Biochemist: The target is the bacterial sulfur carrier protein ThiS: MEIDVNGERQTMVYPLTVAELLCELAIDPKTVIVERNMKILKREDHGAQSLAEGDVLEIIQMVSGG

The starting antibody Fv, numbered sequentially along each chain, is: VH: QVQLVQSGAEVKKPGASVKVSCKASGYNFTTSMMHWVRQAPGQRLEWMGWIVIYDGTTKYSQKFQGRVTITRDTSASTAYMELSSLRSEDTAVYYCAGRVRRLGTGFGLSYWGQGTLVTVSS VL: DIQMTQSPSTLSASVGDRVTITCRASQSISKYLAWYQQKPGKAPKLLIYDASSLQSGVPSRFSGSGSGTEFTLTISSLQPDDFATYYCQQSQYLPFTFGQGTKVEIK

A model of the two together, with the target as the first chain:
């Protein structure tokens, strides 16, 4: 299965959820906003659905006020 | 250095439950997944399931669905596996395990706890 | 569930021998096959992932090959430390499944 993450094609062995994907990327979910197919996902929804072939993810680092 | 330290051996009667703990150190536990794998004496390894630590979501092998519950306590850096309605064939060494993260690779398990022997006898 | 079958079940060999262990999957698992070494009383040790990729810290005498349904683990020159049981594992499909093991023992 292949998806696009931040403009780069990624191969996934198993159709992971967003929560599982963030773990595989070693990304702290509190530090990012995830956009799936042009729609922002709330953090509580990261584990709800498996990713699908051809999904496009943008993982956006949140910048705090310092 | 990654370290997984499991709770000690247990002896149980058929019909009871067991809960094995796995304390992690040396890496960011919260952004990880934890796998559980068992091995009956002289038998092959058997994958039981995994948990995503930060949100507590799980996937279980269908063989154990309904009897296994995998949980965690993030503040204690500890994962748990509970197996209920124990039978003699559940006698096994139970391992927690994790992997070096590399997207696009298979789920080879690269670091393991020392194992916890659970003996189920009448 | 994907059935993983190893051959042989037991193998007697001498130090210095070339050892080959095979693993067959009941359907294609692409390259998503790992090999483990296990000694009595110890947790498994990952040797090879993705059929042929050597895990960090594993001696180069271990190599893996194959894809689809047929895979091999080769030890080019068996050492005393290599007497153990070896397992293959697929991770293409849940549940992940392991072979029955191949015990490599002293001839």
């Amino acid at each position: 299965m292949e998806i696009d993450v931040n403009g780069e094609r990624q191969t996934m062995v198993y159709p992971l959820t967003v929560a599982e994907l963030l773990c595989e990327l070693a990304i702290d979910p509190k530090t990012v906003i995830v956009e799936r197919n042009m729609k922002i996902l709330k953090r509580e929804d990261h584990g709800a659905q498996s990713l699908a072939e051809g999904d496009v993810l943008e993982i956006i680092q949140m910048v705090s006020g310092g | 250095q990654v370290q997984l330290v499991q709770s000690g051996a247990e002896v149980k009667k058929p019909g009871a439950s067991v809960k094995v703990s796995c304390k992690a150190s040396g890496y960011n536990f919260t952004t990880s997944m934890m796998h559980w794998v068992r091995q009956a004496p002289g038998q092959r390894l058997e994958w039981m399931g995994w948990i995503v630590i930060y949100d507590g979501t799980t996937k279980y092998s269908q063989k154990f669905q309904g009897r296994v519950t995998i949980t965690r306590d993030t503040s204690a850096s500890t994962a748990y596996m509970e197996l209920s309605s124990l039978r003699s064939e559940d006698t096994a060494v139970y391992y927690c395990a994790g992997r070096v993260r590399r997207l696009g690779t298979g789920f080879g398990l690269s670091y393991w706890g020392q194992g916890t022997l659970v003996t189920v006898s009448s | 569930d994907i059935q993983m079958t190893q051959s042989p079940s037991t193998l007697s060999a001498s130090v210095g021998d070339r050892v080959t262990i095979t693993c067959r999957a009941s359907q294609s698992i692409s390259k998503y096959l790992a090999w483990y070494q296990q000694k009595p009383g110890k947790a498994p040790k990952l040797l090879i992932y993705d059929a042929s990729s050597l895990q960090s810290g594993v001696p180069s005498r271990f190599s893996g090959s194959g894809s689809g349904t047929e895979f091999t683990l080769t030890i080019s020159s068996l050492q005393p430390d290599d007497f153990a049981t070896y397992y293959c594992q697929q991770s293409q499909y849940l549940p992940f499944t392991f072979g029955q093991g191949t015990k490599v023992e002293i001839k």

Structural biologist: All the structures and binding effects we discuss are computed predictions, not measurements.

Biochemist: What comes of VH arginine 99 to tyrosine with VL tyrosine 32 to valine?

Structural biologist: The pair comes out behind the starting design in the prediction. VH Arg99 forms a salt bridge with target Glu24, and VL Tyr32 rests against target Val13. Losing either the charge or the ring could matter, but the variant has no reliable pose to show which.

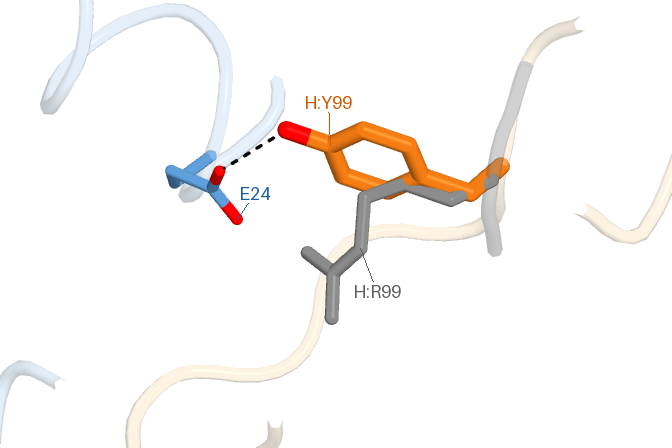
VH arginine 99 to tyrosine near Glu24, with the old side chain gray, the new one orange and target residues blue. Throughout, dashed lines are the polar contacts of just the one model drawn; the description keeps to bonds found in a majority of the models.

Biochemist: And VH threonine 31 to isoleucine?

Structural biologist: A predicted loss. The threonine, in CDR-H1, touches target Ile27 and Asp28. A larger, greasier group may sit poorly beside that carboxylate, though its placement is uncertain.

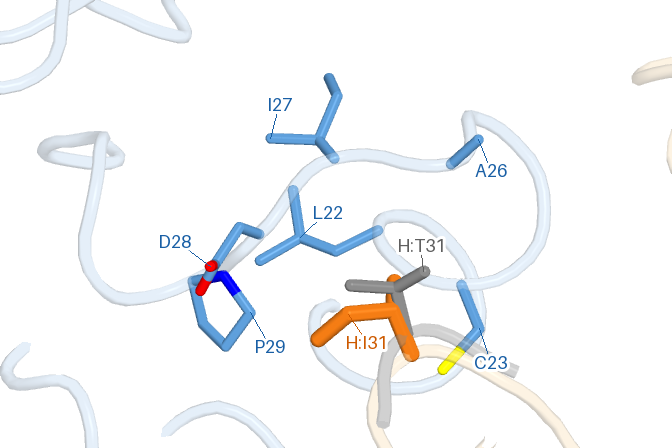
VH threonine 31 to isoleucine, with target residues including Ile27 and Asp28.

Biochemist: What about VL serine 91 to tyrosine?

Structural biologist: It falls behind in the prediction. This CDR-L3 serine only grazes target Val13. No dependable pose emerges with tyrosine, so crowding by the ring is just a possibility.

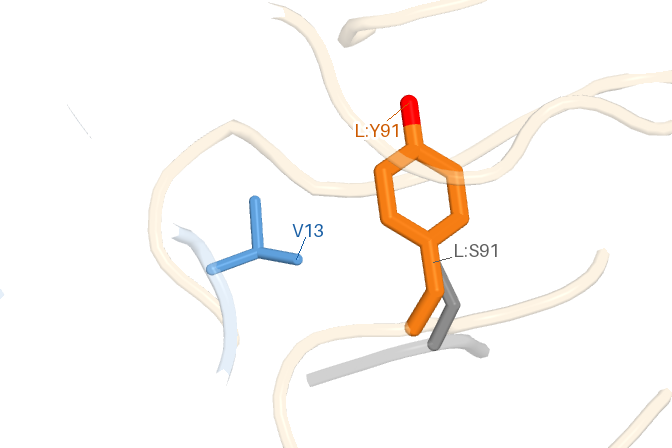
VL serine 91 to tyrosine beside target Val13.

Biochemist: How does VH serine 32 to arginine fare with VL leucine 94 to arginine?

Structural biologist: Together they give a predicted loss. VH Ser32 hardly reaches target Cys23, while VL Leu94 lies against target Tyr14. Long, charged side chains might disturb either site, but neither can be placed with confidence.

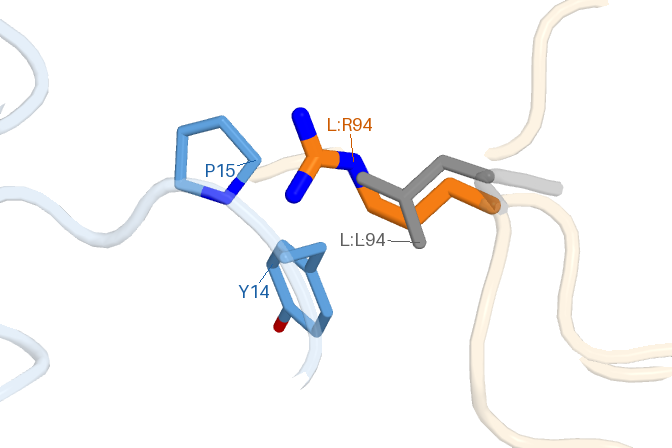
VL leucine 94 to arginine near target Tyr14 and Pro15.

Biochemist: Take VH tyrosine 54 to phenylalanine with VL tyrosine 32 to glutamine.

Structural biologist: That comes out behind in the prediction. VH Tyr54 contacts target Ala19, Cys23 and Pro29 and hydrogen-bonds to His46. The step removes its hydroxyl along with the VL ring on target Val13. The resulting pose is uncertain, and I cannot separate the effects.

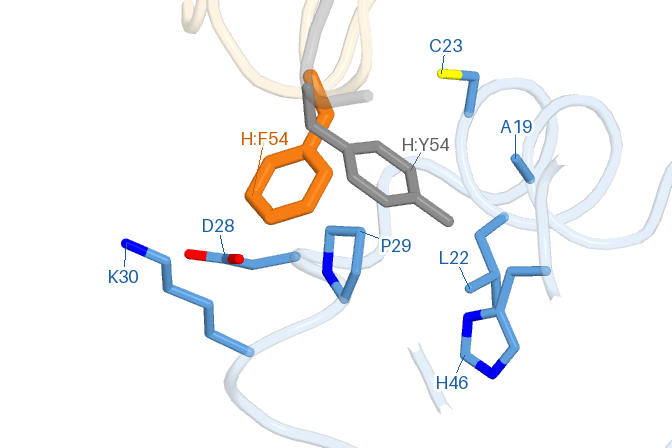
VH tyrosine 54 to phenylalanine, with target residues including Ala19, Cys23, Pro29 and His46.

Biochemist: What does VH tryptophan 50 to tyrosine do?

Structural biologist: The result is a predicted loss. In CDR-H2, the tryptophan both presses against target Glu20 and hydrogen-bonds to it. Tyrosine's smaller ring and differently placed donor may not manage both, although there is no trustworthy pose to check.

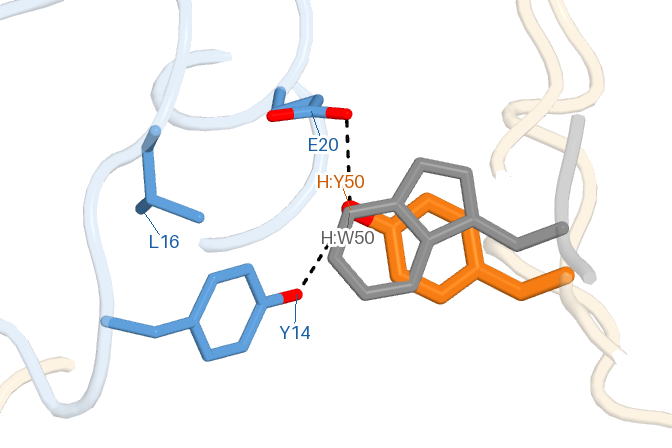
VH tryptophan 50 to tyrosine near target Tyr14, Leu16 and Glu20.

Biochemist: And VL serine 91 to methionine?

Structural biologist: It lands far behind in the prediction, with no convincing pose. The serine's faint contact with target Val13 explains little. Since both a ring and a flexible chain do worse, I infer that space is limited.

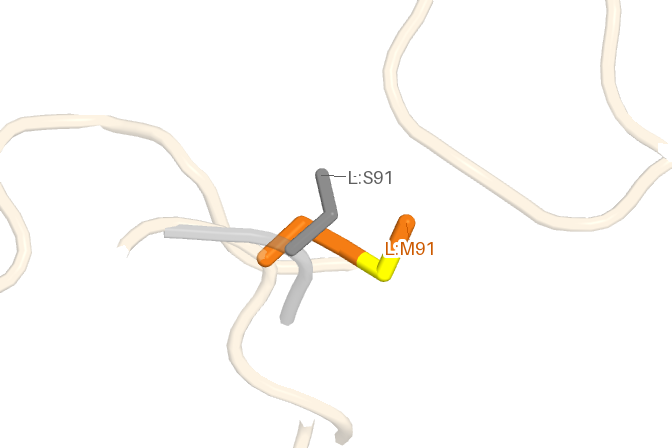
VL serine 91 to methionine, with no target residue close enough to be drawn.

Biochemist: How about VH arginine 102 to glutamine with VH leucine 103 to valine?

Structural biologist: A predicted loss for this CDR-H3 pair. The arginine just brushes target Glu24, while the leucine nestles against target Gln10, Leu21 and Leu25. Valine may be too short, or the lost charge may matter; the pose is too uncertain to say.

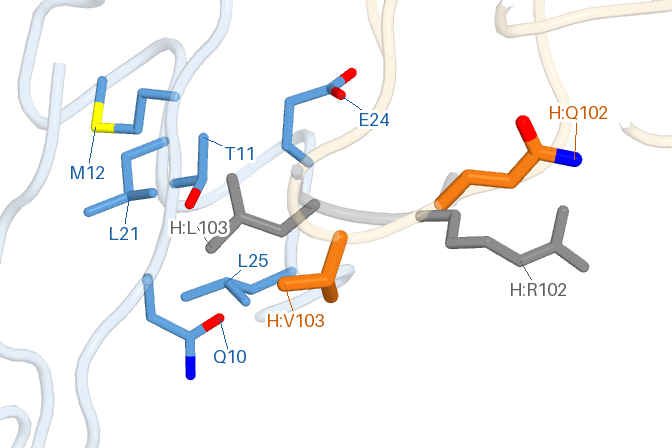
VH arginine 102 to glutamine and leucine 103 to valine, overlaid on the earlier pose near target Gln10, Leu21, Glu24 and Leu25.

Biochemist: What follows from VH threonine 31 to serine with VH valine 52 to tryptophan?

Structural biologist: A large predicted loss. The threonine meets target Ile27 and Asp28, and the valine sits against the helix at target Ala19 and Glu20. Tryptophan could crowd that helix, while serine gives up a methyl group. No reliable pose distinguishes these explanations.

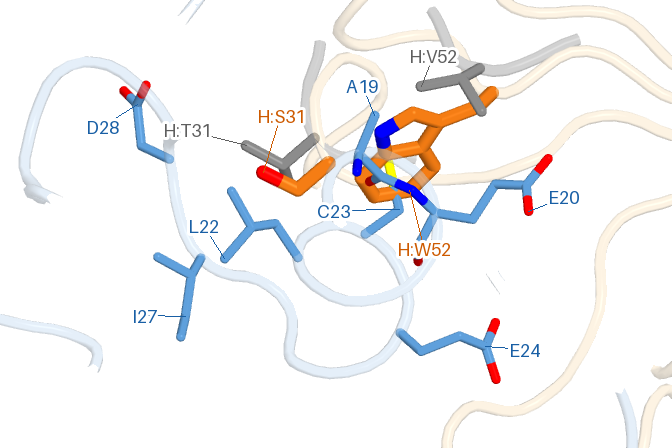
VH threonine 31 to serine and valine 52 to tryptophan, overlaid on the earlier pose near target Ala19, Glu20, Ile27 and Asp28.

Biochemist: And VH glycine 104 to leucine?

Structural biologist: Leucine comes out behind in the prediction and cannot be placed reliably. The glycine makes a backbone-to-backbone hydrogen bond with target Thr11, on a strand. A side chain may obstruct that close approach or restrict the loop's shape.

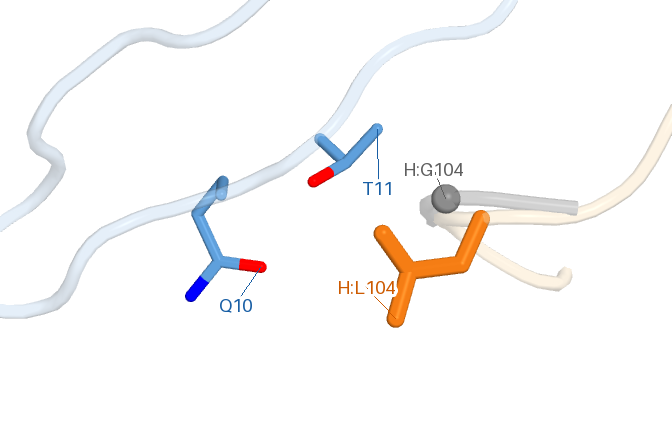
VH glycine 104 to leucine beside target Gln10 and Thr11.

Biochemist: What about VH tyrosine 54 to phenylalanine with VH arginine 99 to lysine?

Structural biologist: This pair comes out ahead in the prediction and becomes the running best. The lysine keeps the salt bridge to target Glu24 and adds packing against it. The ring at VH 54 keeps target Pro29 but trades Ala19, Cys23 and the His46 hydrogen bond for Lys30 and Arg43. VH Leu103 also gains target Glu24, while VH Val52 loses target Ala19. Closer packing around Glu24 may help, but neither substitution can take the credit alone.

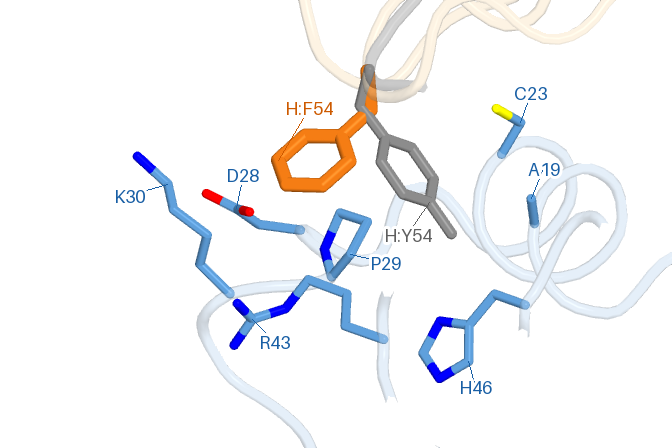
VH tyrosine 54 to phenylalanine, with target residues including Pro29, Lys30, Arg43 and His46.

Biochemist: On that background, what does VL tyrosine 32 to lysine do?

Structural biologist: It drops far behind the running best in the prediction, without a credible pose. The CDR-L1 tyrosine covers target Val13, and that nonpolar side chain probably prefers a broad ring. This fits the valine and glutamine variants too, though those carried second substitutions.

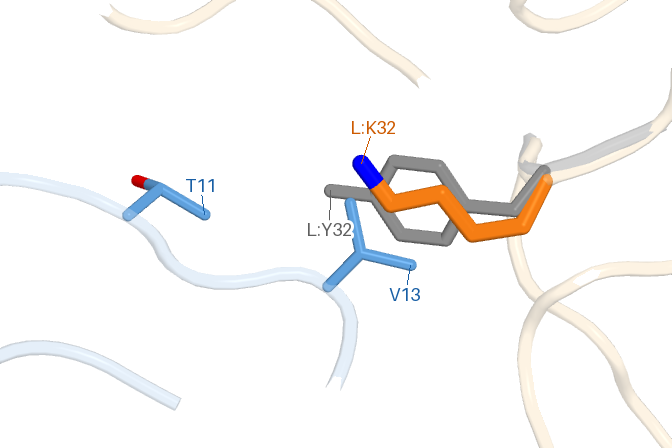
VL tyrosine 32 to lysine, overlaid on the earlier pose near target Thr11 and Val13.

Biochemist: And VH leucine 103 to tryptophan?

Structural biologist: A predicted loss. Tryptophan keeps the leucine's contacts with target Gln10, Leu21, Glu24 and Leu25, adds Met12 and hydrogen-bonds to Gln10. However, VH Arg101 loses its packing against target Glu24. The extra bulk may unsettle the loop, so more contacts need not mean a better fit.

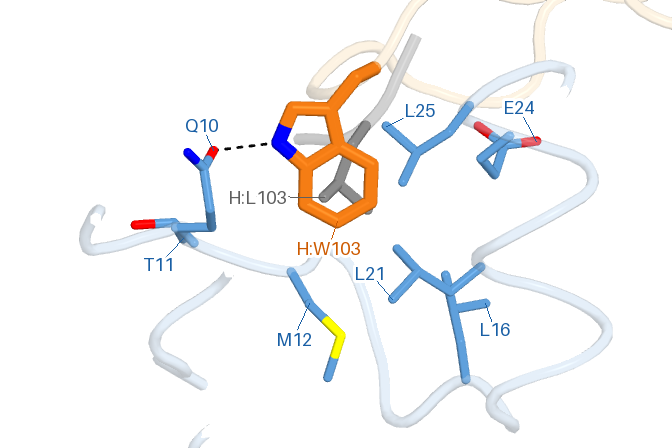
VH leucine 103 to tryptophan, with target residues including Gln10, Met12, Leu21, Glu24 and Leu25.

Biochemist: How does VL leucine 94 to arginine do by itself?

Structural biologist: It brings a large predicted loss and an uncertain pose. Leucine offers a compact nonpolar surface to target Tyr14, which arginine presumably cannot match. That may also have contributed to the earlier double-arginine result.

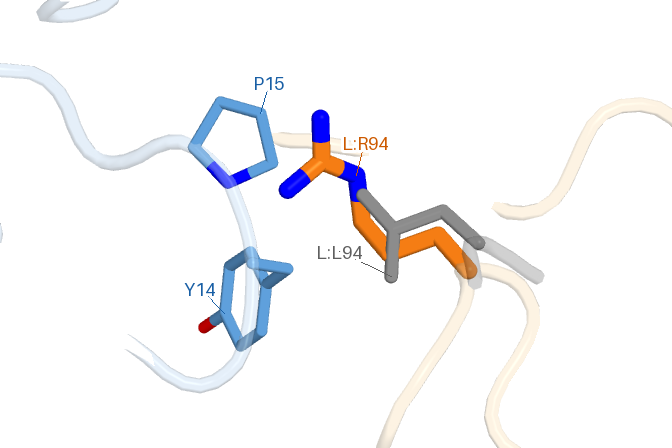
VL leucine 94 to arginine beside target Tyr14 and Pro15.

Biochemist: Consider VH methionine 33 to alanine with VH phenylalanine 54 to tyrosine.

Structural biologist: They come out far behind in the prediction. The methionine lies across target Glu20 and Cys23, where alanine could leave a gap. The phenylalanine meets target Pro29, Lys30 and Arg43, and restoring the hydroxyl might shift it. Lacking a dependable pose, I cannot apportion the loss.

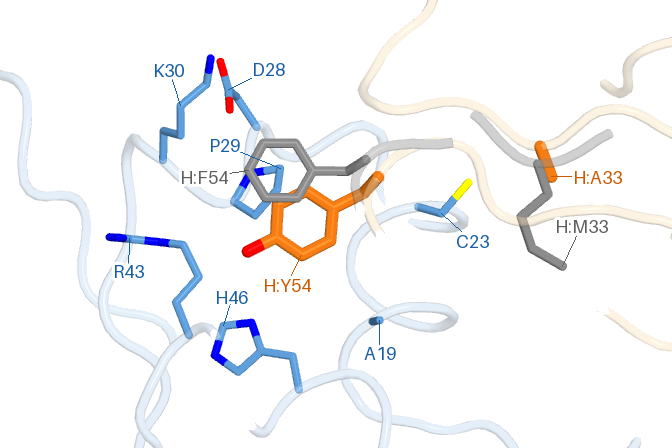
VH methionine 33 to alanine and phenylalanine 54 to tyrosine, with target residues including Cys23, Pro29, Lys30 and Arg43.

Biochemist: What about VH arginine 102 to lysine?

Structural biologist: A predicted gain, so it joins the running best. The arginine only skims target Glu24, whereas with lysine the two backbones form a hydrogen bond. Lysine keeps the charge, and its slimmer tip may let the loop settle closer.

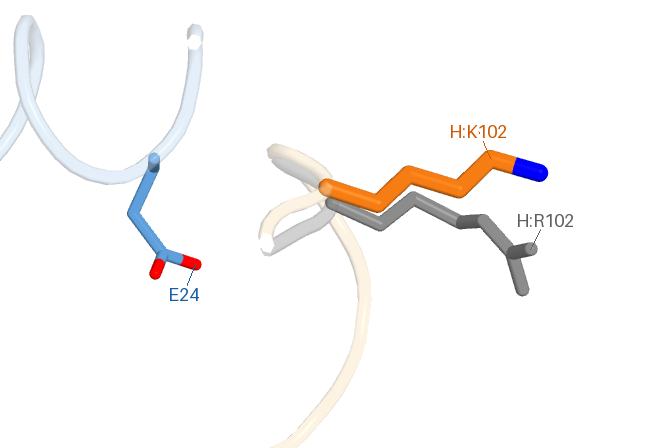
VH arginine 102 to lysine near target Glu24.

Biochemist: And VH phenylalanine 107 to glycine?

Structural biologist: The predicted loss is large. The ring leans on target Glu24. Glycine removes that surface and probably loosens CDR-H3, though no reliable pose shows this.

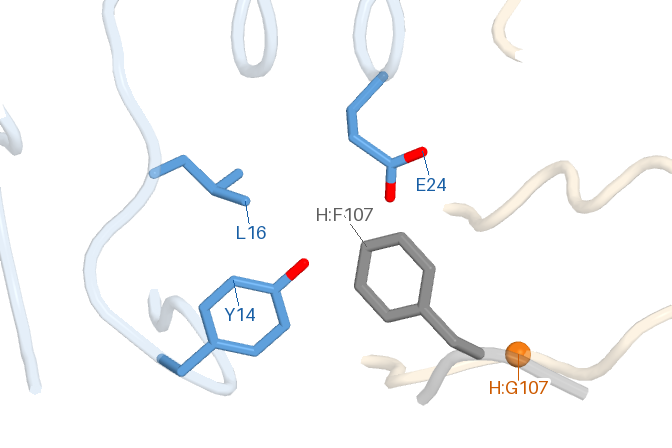
VH phenylalanine 107 to glycine, overlaid on the earlier pose near target Tyr14, Leu16 and Glu24.

Biochemist: What happens with VH arginine 101 to proline?

Structural biologist: It comes out far ahead in the prediction and is carried forward. In the running best, the arginine touches target Cys23 and Glu24. Proline contacts Glu24 and Ala26 instead, and VH Leu103 gains a backbone-to-backbone hydrogen bond with target Glu24. I infer that proline's rigidity holds the loop in a shape suited to the end of this helix.

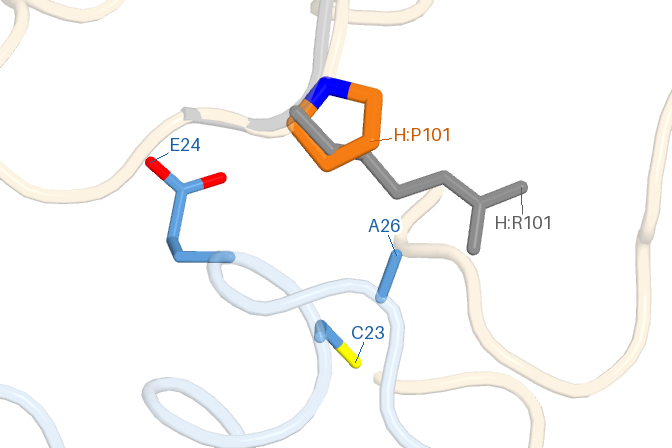
VH arginine 101 to proline near target Cys23, Glu24 and Ala26.

Biochemist: Which design is best overall?

Structural biologist: The one with VH Phe54, Lys99, Pro101 and Lys102. It has a confidently modelled interface and is far ahead of the start in the prediction: VH: QVQLVQSGAEVKKPGASVKVSCKASGYNFTTSMMHWVRQAPGQRLEWMGWIVIFDGTTKYSQKFQGRVTITRDTSASTAYMELSSLRSEDTAVYYCAGKVPKLGTGFGLSYWGQGTLVTVSS VL: DIQMTQSPSTLSASVGDRVTITCRASQSISKYLAWYQQKPGKAPKLLIYDASSLQSGVPSRFSGSGSGTEFTLTISSLQPDDFATYYCQQSQYLPFTFGQGTKVEIK

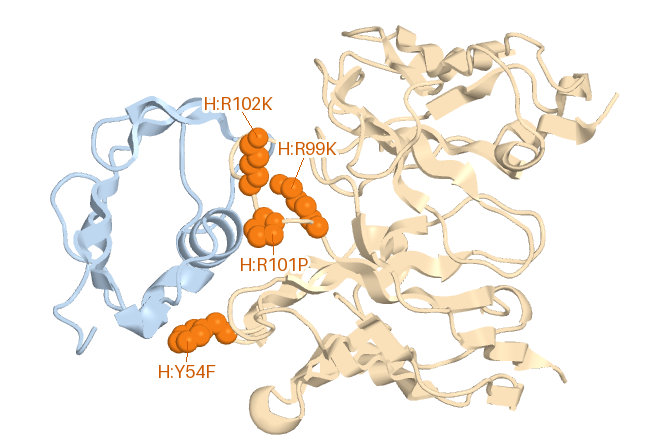
The whole final complex, with the target pale blue, the binder pale orange and side chains that differ from the start as orange spheres.

Biochemist: So what does ThiS want from a binder?

Structural biologist: The predictions favor a close fit around two helical glutamates. Target Glu20 takes a hydrogen bond from VH Trp50, a salt bridge from VH Lys59 and packing from VH Met33 and Val52. Target Glu24 takes a salt bridge from VH Lys99, packing from rigid VH Pro101 and aromatic VH Phe107, and backbone hydrogen bonds from VH Lys102 and Leu103.

Around that core, they favor a medium-sized hydrophobic residue at VH 103 against target Leu21 and Leu25, glycine at VH 104 against target Thr11, and threonine at VH 31 beside target Ile27 and Asp28. VH Phe54 covers target Pro29, although its benefit is never isolated. VL Tyr32 and Leu94 supply packing for target Val13 and Tyr14, and VL Gln92 hydrogen-bonds to the backbone of that valine.

The predictions disfavor extra bulk at VL 91 or VH 31, 103 and 104, positive charge at VL 32 or 94, and giving up VH Trp50 or Phe107.